The starting design is an antibody Fv modelled against 2,4-dihydroxyhept-2-ene-1,7-dioic acid aldolase from Planktotalea frisia, possibly a single domain of it. It sits across a mostly helical surface, with VH supplying most of the contacts and VL reaching one edge.

Target: MKAIASFPTHSANRYLAQLCDHFGRKIKAEHGDAKGSIEFSFGRCQLTASDSDLEILAQADDQTRLDQVIGILTSHLERFAFRENPFLDWQKIETNQPT

Starting design: VH: QVQLQQPGTDLVKPGASVKLSCKASGYSIIQYDMHWVKQRPGQGLEWIGNIHPYDDYINQNEKFKNKATLTVDKSSSTAYMHLSSLTSEDSAVYYCAIRGSRVLYWGQGTTLTVSS VL: DIVMTQSQKFMSTSVGDRVSVTCKASQNIDNNVAWYQQKPGQSPKALIYSASRRYSGVPDRFTGSGSGTDFTLTISDVQSEDLTEYFCEQYYDQRLTFGGGTKLEIK

Modelled complex:
């Protein structure tokens, strides 16, 4: 299951690095070239920074685990970007392929 | 539905300590910061601090740094605030709250009375 | 600390009226304001976030406005259940602070 959100900001790469560095103290997290990844035990995320936007893709095996990834990322971004009052409008990505 | 369950009242003597609890249900406790707020009658609301239950990341109001200690037990989905060296100034309603969707969702509050 | 000031402690109004509760910040906090309703003996309930965005399930008669330092919660068509206390919160700083509250009373 996957969800995606974006946060308009001119500091996208700074927040990306900050999130990856924070979690990387205890779990696998890497960043470089305006991209990052964080591997939780219950799911993962991919981060992409542009000049004006931070995009986050969250992924997990079920809705409960996906909600944990989304919640942890959102609450930590709110701590780090508090001056910008971040708002992440998470959109579910359908993974079903009817044939 | 999200619930933050707090005991309704607690009565303690001056000089003692108390551990106030906040049990989360209807969501995974590791999803959001847990905030603690003090409300005295007629004196408004004071933020004590927060703790992130995933990694124990704490921000705390300097006014309360020697008064309150914030912890979380993830296995019981319960946040705790330990208040030490109690005085009458600590008599208040204490709320736990989470910030989801930019607003605080509040527990019912625990009324603490410090009485000799 | 960022001080949030609600200059009116009490306001008199009538059912069906339009009333505005004000909140002033001691510095520019952009739109980092939430508004809460608190009934006697109950915990606060969220009304507004980001100064002007209504929380889910909050009636349309509650609106928020303002930015920078001056913020307003407006209640149009006041209902009897609205005659209670309202306070603002700033979350611009990680150290949250709250307004002193404004109690709406029947005229």
């Amino acid at each position: 299951m996957k969800a995606i959100a974006s946060f308009p900001t001119h500091s996208a790469n700074r927040y990306l690095a900050q999130l990856c560095d924070h979690f990387g103290r205890k779990i696998k997290a890497e960043h470089g070239d305006a991209k990052g990844s964080i591997e939780f035990s219950f799911g993962r995320c991919q981060l992409t920074a542009s000049d004006s936007d931070l995009e986050i893709l969250a992924q997990a095996d079920d809705q409960t685990r996906l909600d944990q990834v989304i919640g942890i990322l959102t609450s930590h971004l709110e701590r780090f970007a508090f001056r910008e009052n971040p708002f992440l409008d998470w959109q579910k990505i359908e993974t079903n392929q009817p044939t | 539905q999200v619930q933050l369950q707090q005991p309704g009242t607690d009565l303690v003597k001056p000089g003692a300590s108390v551990k106030l609890s906040c049990k989360a249900s209807g969501y995974s406790i590791i999803q959001y910061d847990m905030h603690w707020v003090k409300q005295r009658p007629g004196q408004g609301l004071e933020w004590i601090g927060n703790i992130h239950p995933y990694d124990d990341y704490i921000n705390q109001n300097e006014k309360f740094k020697n008064k309150a200690t914030l912890t979380v037990d993830k296995s019981s989905s319960t946040a705790y605030m330990h208040l030490s060296s109690l005085t009458s100034e600590d008599s208040a309603v204490y709320y736990c709250a989470i910030r989801g969707s930019r607003v605080l969702y509040w527990g019912q509050g625990t009324t603490l009375t410090v009485s000799s | 600390d960022i001080v949030m000031t609600q200059s009116q402690k009490f306001m008199s109004t009538s059912v069906g009226d339009r009333v505005s509760v004000t909140c002033k910040a001691s510095q520019n906090i952009d739109n980092n304001v939430a508004w809460y309703q608190q009934k006697p003996g109950q915990s606060p309930k969220a009304l507004i976030y980001s100064a002007s965005r209504r929380y889910s399930g909050v009636p349309d008669r509650f609106t928020g406005s303002g930015s920078g330092t001056d913020f307003t919660l407006t209640i149009s068509d006041v209902q009897s259940e609205d005659l209670t206390e309202y306070f603002c919160e700033q979350y611009y700083d990680q150290r949250l602070t709250f307004g002193g509250g404004t109690k709406l009373e029947i005229k």

Numbering is sequential along each chain; antibody residues carry VH or VL, and unprefixed residues belong to the target. All structures and effects on binding are computed estimates, with no experimental test behind them.

CDR-H1 lies along the helix bearing D67, Q68 and I72. CDR-H2 meets a hydrophobic patch formed by F23, F40, F42 and I72, along with neighbouring H22 and H76. Both loops engage R79, while CDR-H3 and VL contact the stretch from F82 to F87. This design is the first baseline, the best so far against which each new one is judged.

## Design 1: VH D33E

VH D33E gives a predicted loss. The original aspartate forms a salt bridge with R79, and with glutamate the complex has no reliable pose. The charge is unchanged, so the extra methylene probably places the carboxylate poorly for this arginine.

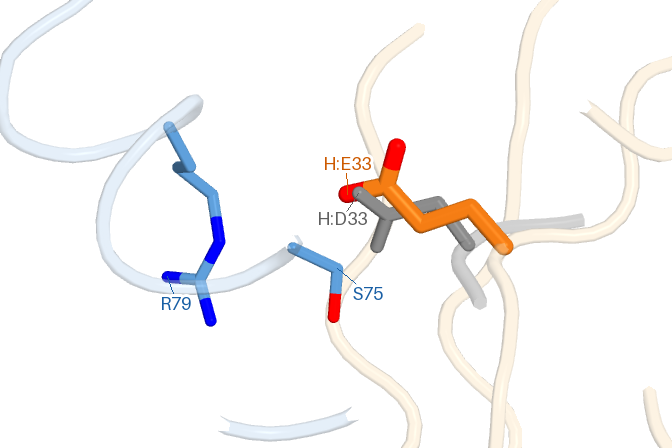
VH D33E is shown near S75 and R79, with the old side chain gray, the new one orange and target residues blue. Here and below, any dashes link polar atoms that lie close in one sampled model; the discussion ignores those that don't recur across predictions.

## Design 2: VH R102A

With VH R102A, the predicted loss is large. The arginine reaches from CDR-H3 to hydrogen-bond with the P86 backbone and lie against F87. Alanine has neither the reach nor the donor groups for this, and the Fv cannot be placed with confidence.

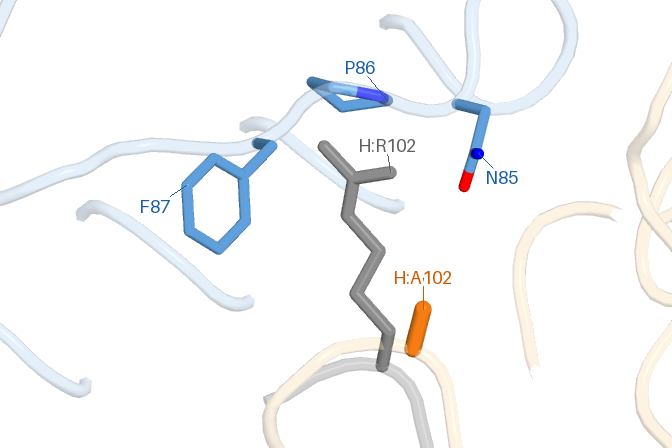
VH R102A is shown with N85, P86 and F87.

## Design 3: VH R102M

VH R102M also brings a large predicted loss, again without a dependable pose. Methionine is long and flexible and could in principle cover F87, but it cannot donate a hydrogen bond to P86. Together with the alanine result, this suggests that the guanidinium group matters as well as length.

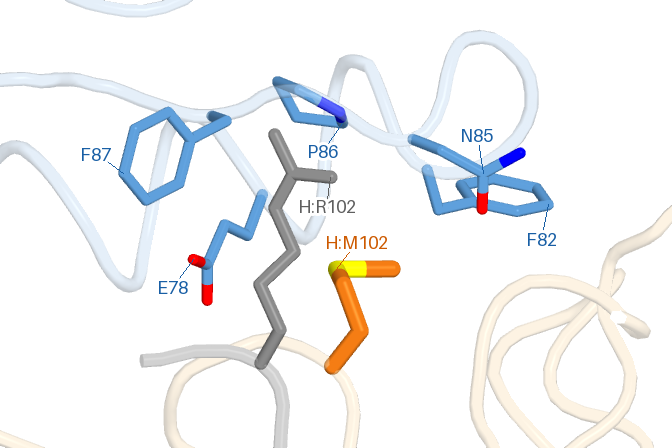
VH R102M is shown with E78, F82, N85, P86 and F87.

## Design 4: VH S28A, VH Y32I, VL D30S

Combining VH S28A, VH Y32I and VL D30S produces a large predicted loss. VH S28 rests on Q68 and hydrogen-bonds to it, which alanine's side chain cannot do. The other two positions have no consistent target contact, though they may support their loops. No clear pose emerges, and the responsible replacement cannot be identified.

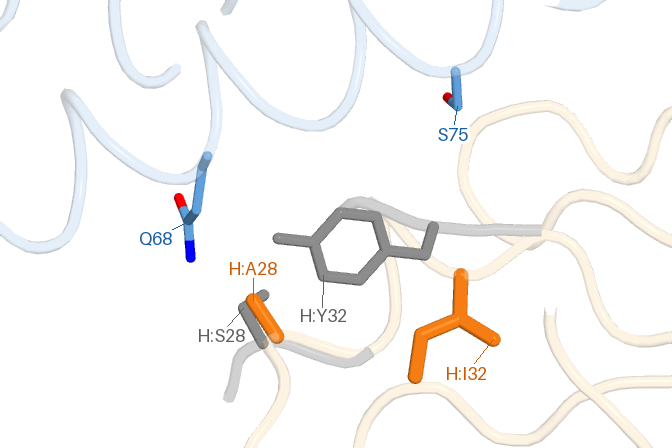
VH S28A and VH Y32I are shown with Q68 and S75.

## Design 5: VH D55T, VH R102Q, VL Y91L

A large predicted loss follows VH D55T, VH R102Q and VL Y91L together. VH D55 hydrogen-bonds to H22 and H76, an arrangement well suited to a carboxylate. Glutamine shortens and neutralizes the side chain facing P86 and F87, while VL Y91 has no regular target contact. The pose is uncertain; the earlier replacements make VH R102 a suspect, but do not clear the others.

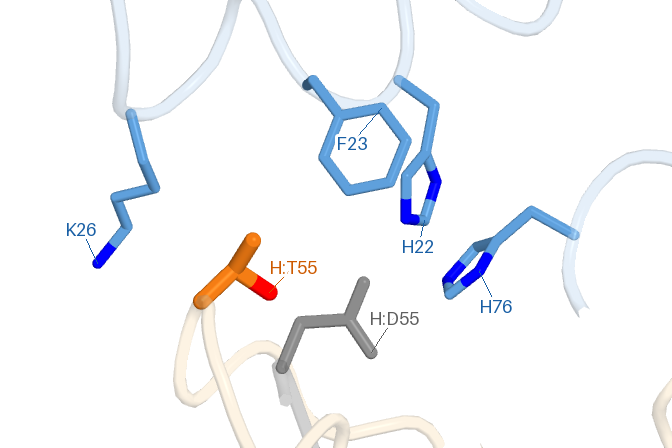
VH D55T is shown with H22, F23, K26 and H76.

## Design 6: VL Y92L

VL Y92L leaves predicted binding essentially unchanged. Tyrosine only grazes F82 and R83, and leucine just brushes F82. The ring apparently contributes little in this setting, and the baseline keeps its tyrosine.

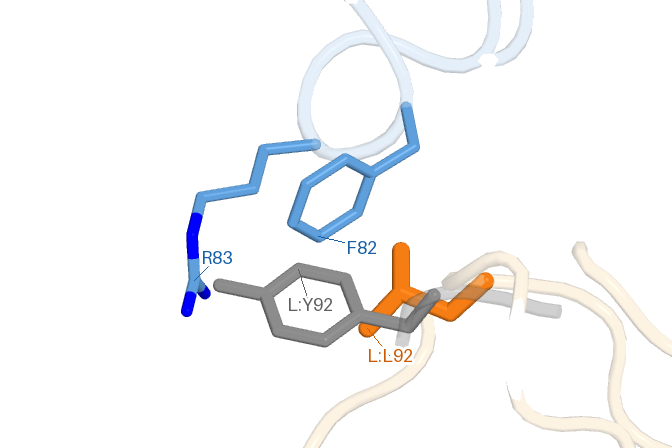
VL Y92L is shown with F82 and R83.

## Design 7: VH N50K, VH Y54L, VL Q94N

The set VH N50K, VH Y54L and VL Q94N gives a large predicted loss. VH N50 hydrogen-bonds to R79, so lysine would bring like charges together. VH Y54 lays its ring against F23, F40, F42 and I72, which leucine would cover less fully. VL Q94 touches F82 and bonds to the R79 backbone, a longer stretch for asparagine. Any of these could contribute, and no trustworthy pose is available to distinguish them.

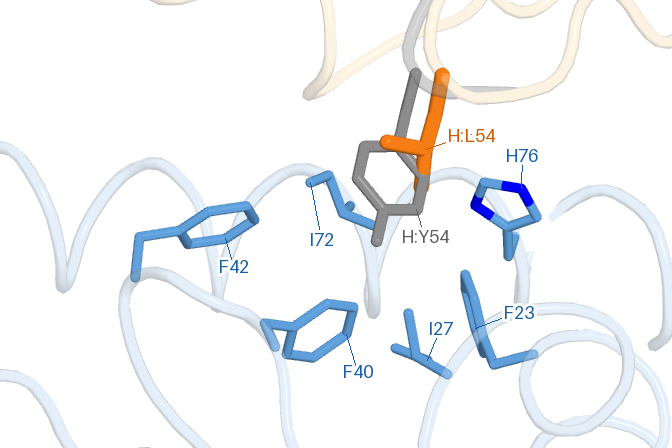
VH Y54L, laid onto the earlier design's pose, is shown with F23, I27, F40, F42, I72 and H76.

## Design 8: VH Y57I

VH Y57I delivers a large predicted gain. Tyrosine lies against H22 and R79 and hydrogen-bonds to R79 through its own backbone. Isoleucine keeps that bond and the H22 contact, but gives up the packing against R79. No new contact explains the gain; perhaps the smaller, branched side chain steadies the strand or leaves R79 more room. This design becomes the baseline.

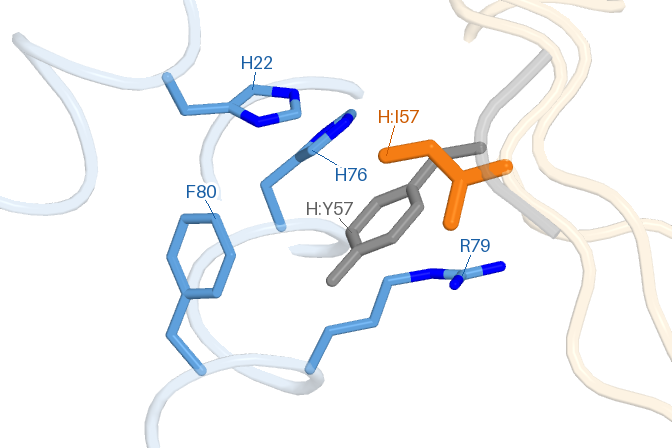
VH Y57I is shown with H22, H76, R79 and F80.

## Design 9: VH Q31E, VH S101Q, VL D30N

Together, VH Q31E, VH S101Q and VL D30N yield a predicted gain. Like the glutamine before it, VH E31 sits against D67 and Q68 and bonds through its backbone to S75, and it now also touches G71. VH position 101 has no persistent target contact before or after, and VL N30 comes into light contact with R83.

Meanwhile, VH R102 loses hydrogen bonds to N85 and the P86 backbone. The contacts offer no clear explanation, and no single replacement can take the credit. All three enter the baseline.

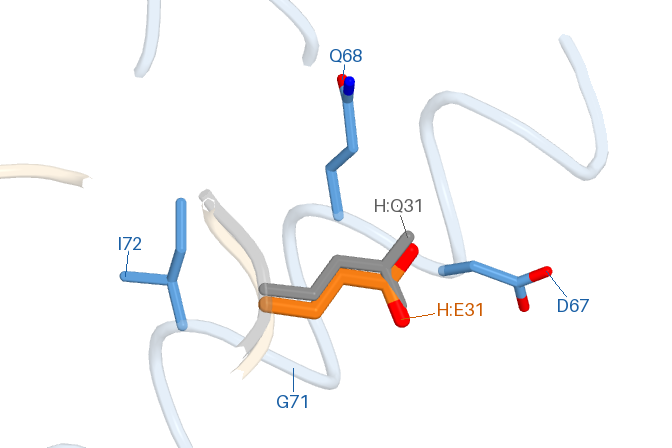
VH Q31E is shown with D67, Q68, G71 and I72.

## Design 10: VH Y54W, VH I57Y, VL Q94N

VH Y54W, VH I57Y and VL Q94N combine for a large predicted loss. They put a bulkier ring at the hydrophobic patch, restore tyrosine beside R79 and shorten the amide that reaches the R79 backbone. Reversing the earlier gain at VH position 57 plausibly contributes, but the pose is unresolved and the effects cannot be separated.

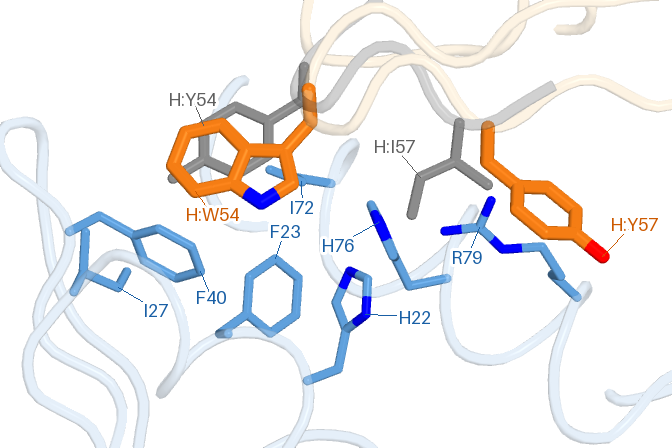
VH Y54W and VH I57Y are shown with H22, F23, I27, F40, I72, H76 and R79.

## Design 11: VH S28F

On its own, VH S28F causes a large predicted loss. Phenylalanine lies against T64 and Q68 but cannot make serine's hydrogen bond to Q68. Nearby, VH E31 loses contact with D67, although VH I57 settles against H22, a contact that comes and goes between models. A small polar residue seems to suit this spot better than a large nonpolar one.

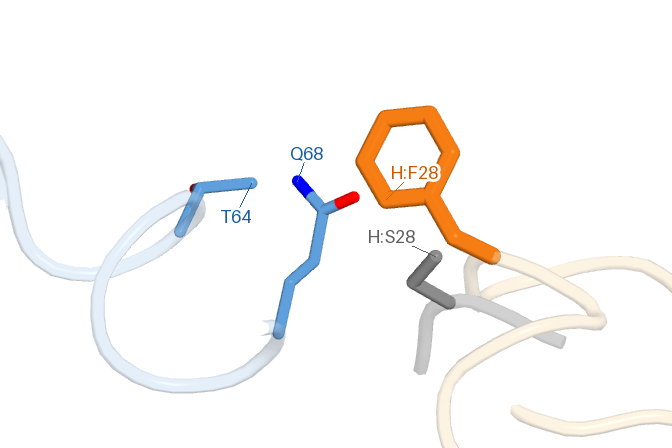
VH S28F is shown with T64 and Q68.

## Design 12: VH Y54W

VH Y54W alone results in a predicted loss. Tryptophan retains F23 and I72, but trades F40 and F42 for K26 and H76. VH I30 also loses contact with I72, while VL Y91 picks up N85. The indole probably fits the patch less well than tyrosine, shifting toward its polar rim and disturbing the neighbouring packing.

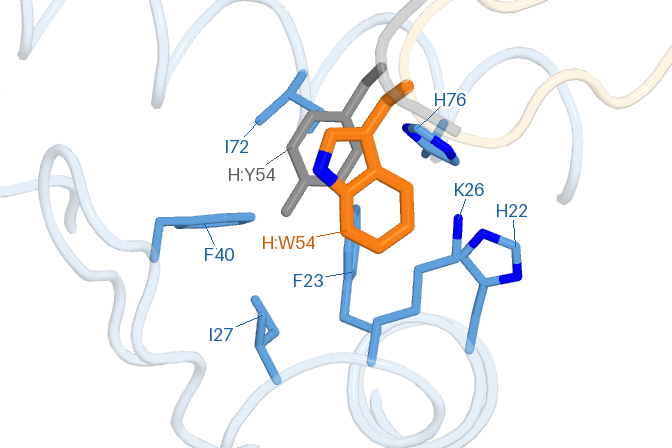
VH Y54W is shown with H22, F23, K26, I27, F40, I72 and H76.

## Design 13: VH Y54R, VH R102P, VL Y92F

For VH Y54R with VH R102P and VL Y92F, the predicted loss is large. Arginine brings a charge to the hydrophobic patch. Proline constrains CDR-H3 and removes a side chain that, in this baseline, bonds to the N85 backbone and rests on N85 and F87. VL Y92 now lies against R83 and hydrogen-bonds to it, but phenylalanine lacks the hydroxyl. With no convincing pose, each remains a possible cause.

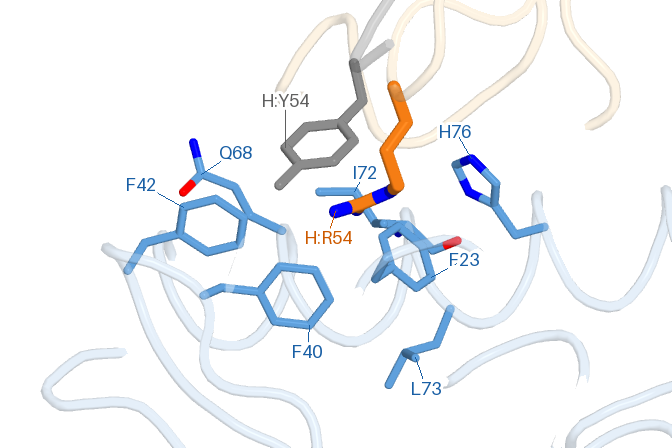
VH Y54R, laid onto the earlier design's pose, is shown with F23, F40, F42, Q68, I72, L73 and H76.

## Design 14: VL Q94N

Taken singly, VL Q94N gives a predicted loss. Asparagine still meets F82 but misses the hydrogen bond to the R79 backbone, and a renewed contact between VH I57 and H22 does not compensate. The amide is probably too short, which may also have contributed in designs 7 and 10.

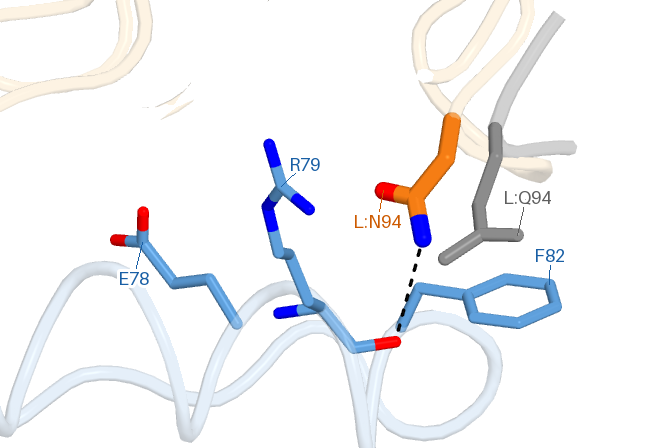
VL Q94N is shown with E78, R79 and F82.

## Design 15: VH D33V, VL S50A, VL Y92F

VH D33V, VL S50A and VL Y92F lead to a large predicted loss. Valine cannot form the salt bridge with R79, and the VL replacements remove hydroxyls from a residue skimming N85 and another bonded to R83. The model finds no secure placement. Given design 1, losing the aspartate is a likely cause, though it is not isolated here.

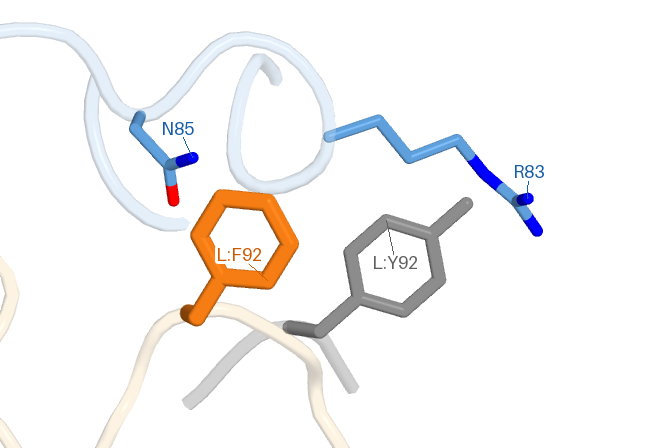
VL Y92F is shown with R83 and N85.

## Design 16: VH R99K

VH R99K brings a predicted gain. Arginine makes only a glancing contact with E78, and lysine has no lasting contact with the target. VH R102, however, regains a hydrogen bond to N85. The effect may therefore be indirect, with the slimmer cation letting CDR-H3 settle more favorably. This design becomes the baseline.

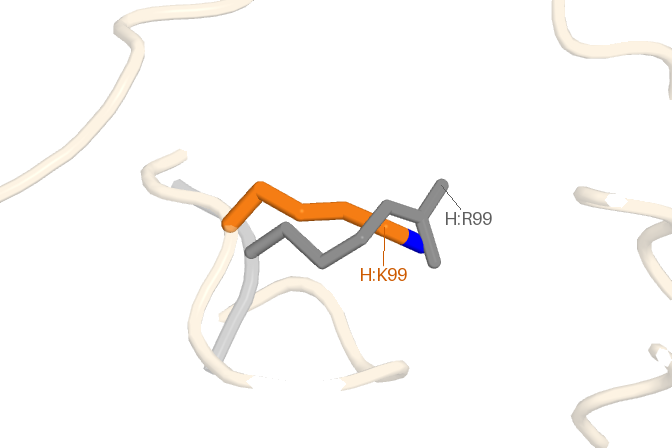
VH R99K is shown with no target residue close enough to be drawn.

## The resulting design

Design 16 is the best overall, with a confidently modelled interface and a large predicted gain over the start. It carries VH Q31E, VH Y57I, VH R99K, VH S101Q and VL D30N.

Final design: VH: QVQLQQPGTDLVKPGASVKLSCKASGYSIIEYDMHWVKQRPGQGLEWIGNIHPYDDIINQNEKFKNKATLTVDKSSSTAYMHLSSLTSEDSAVYYCAIKGQRVLYWGQGTTLTVSS VL: DIVMTQSQKFMSTSVGDRVSVTCKASQNINNNVAWYQQKPGQSPKALIYSASRRYSGVPDRFTGSGSGTDFTLTISDVQSEDLTEYFCEQYYDQRLTFGGGTKLEIK

In this model, VH Q101 lies against T74, F87 and L88 and hydrogen-bonds to the L88 backbone, contacts not seen when it was introduced. VL Q94 keeps F82 but no longer shows its bond to R79.

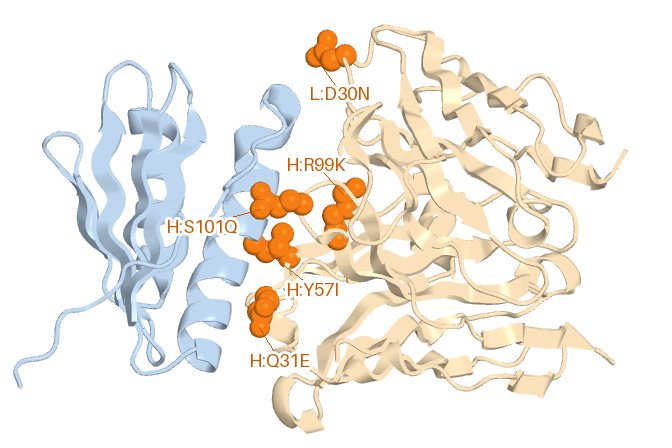
The whole final complex is shown with the target pale blue, the binder pale orange and side chains that differ from the start as orange spheres.

## What the target wants

The predictions favor tyrosine at VH 54, alongside VH I30, on the patch formed by F23, F40, F42 and I72. Around R79, they favor the short carboxylate of VH D33, a compact isoleucine at VH 57 and the longer amide of VL Q94. VH N50 bonds to R79 and VH H52 to S75, while VH D55 engages H22 and H76, though none of these is tested alone.

At one end of the site, Q68 appears to prefer a small hydrogen-bonding partner such as VH S28. At the other, the N85 to F87 loop favors the reach and donor groups of VH R102, with lysine preferred at VH 99. VH E31, VH Q101 and VL N30 are supported only as a group.

The predictions argue against extra bulk at VH 28 or VH 54, lengthening VH D33, shortening VL Q94 and stripping VH R102 of its guanidinium. Even replacements that keep the same chemistry need care here, because a single methylene can change the predicted outcome.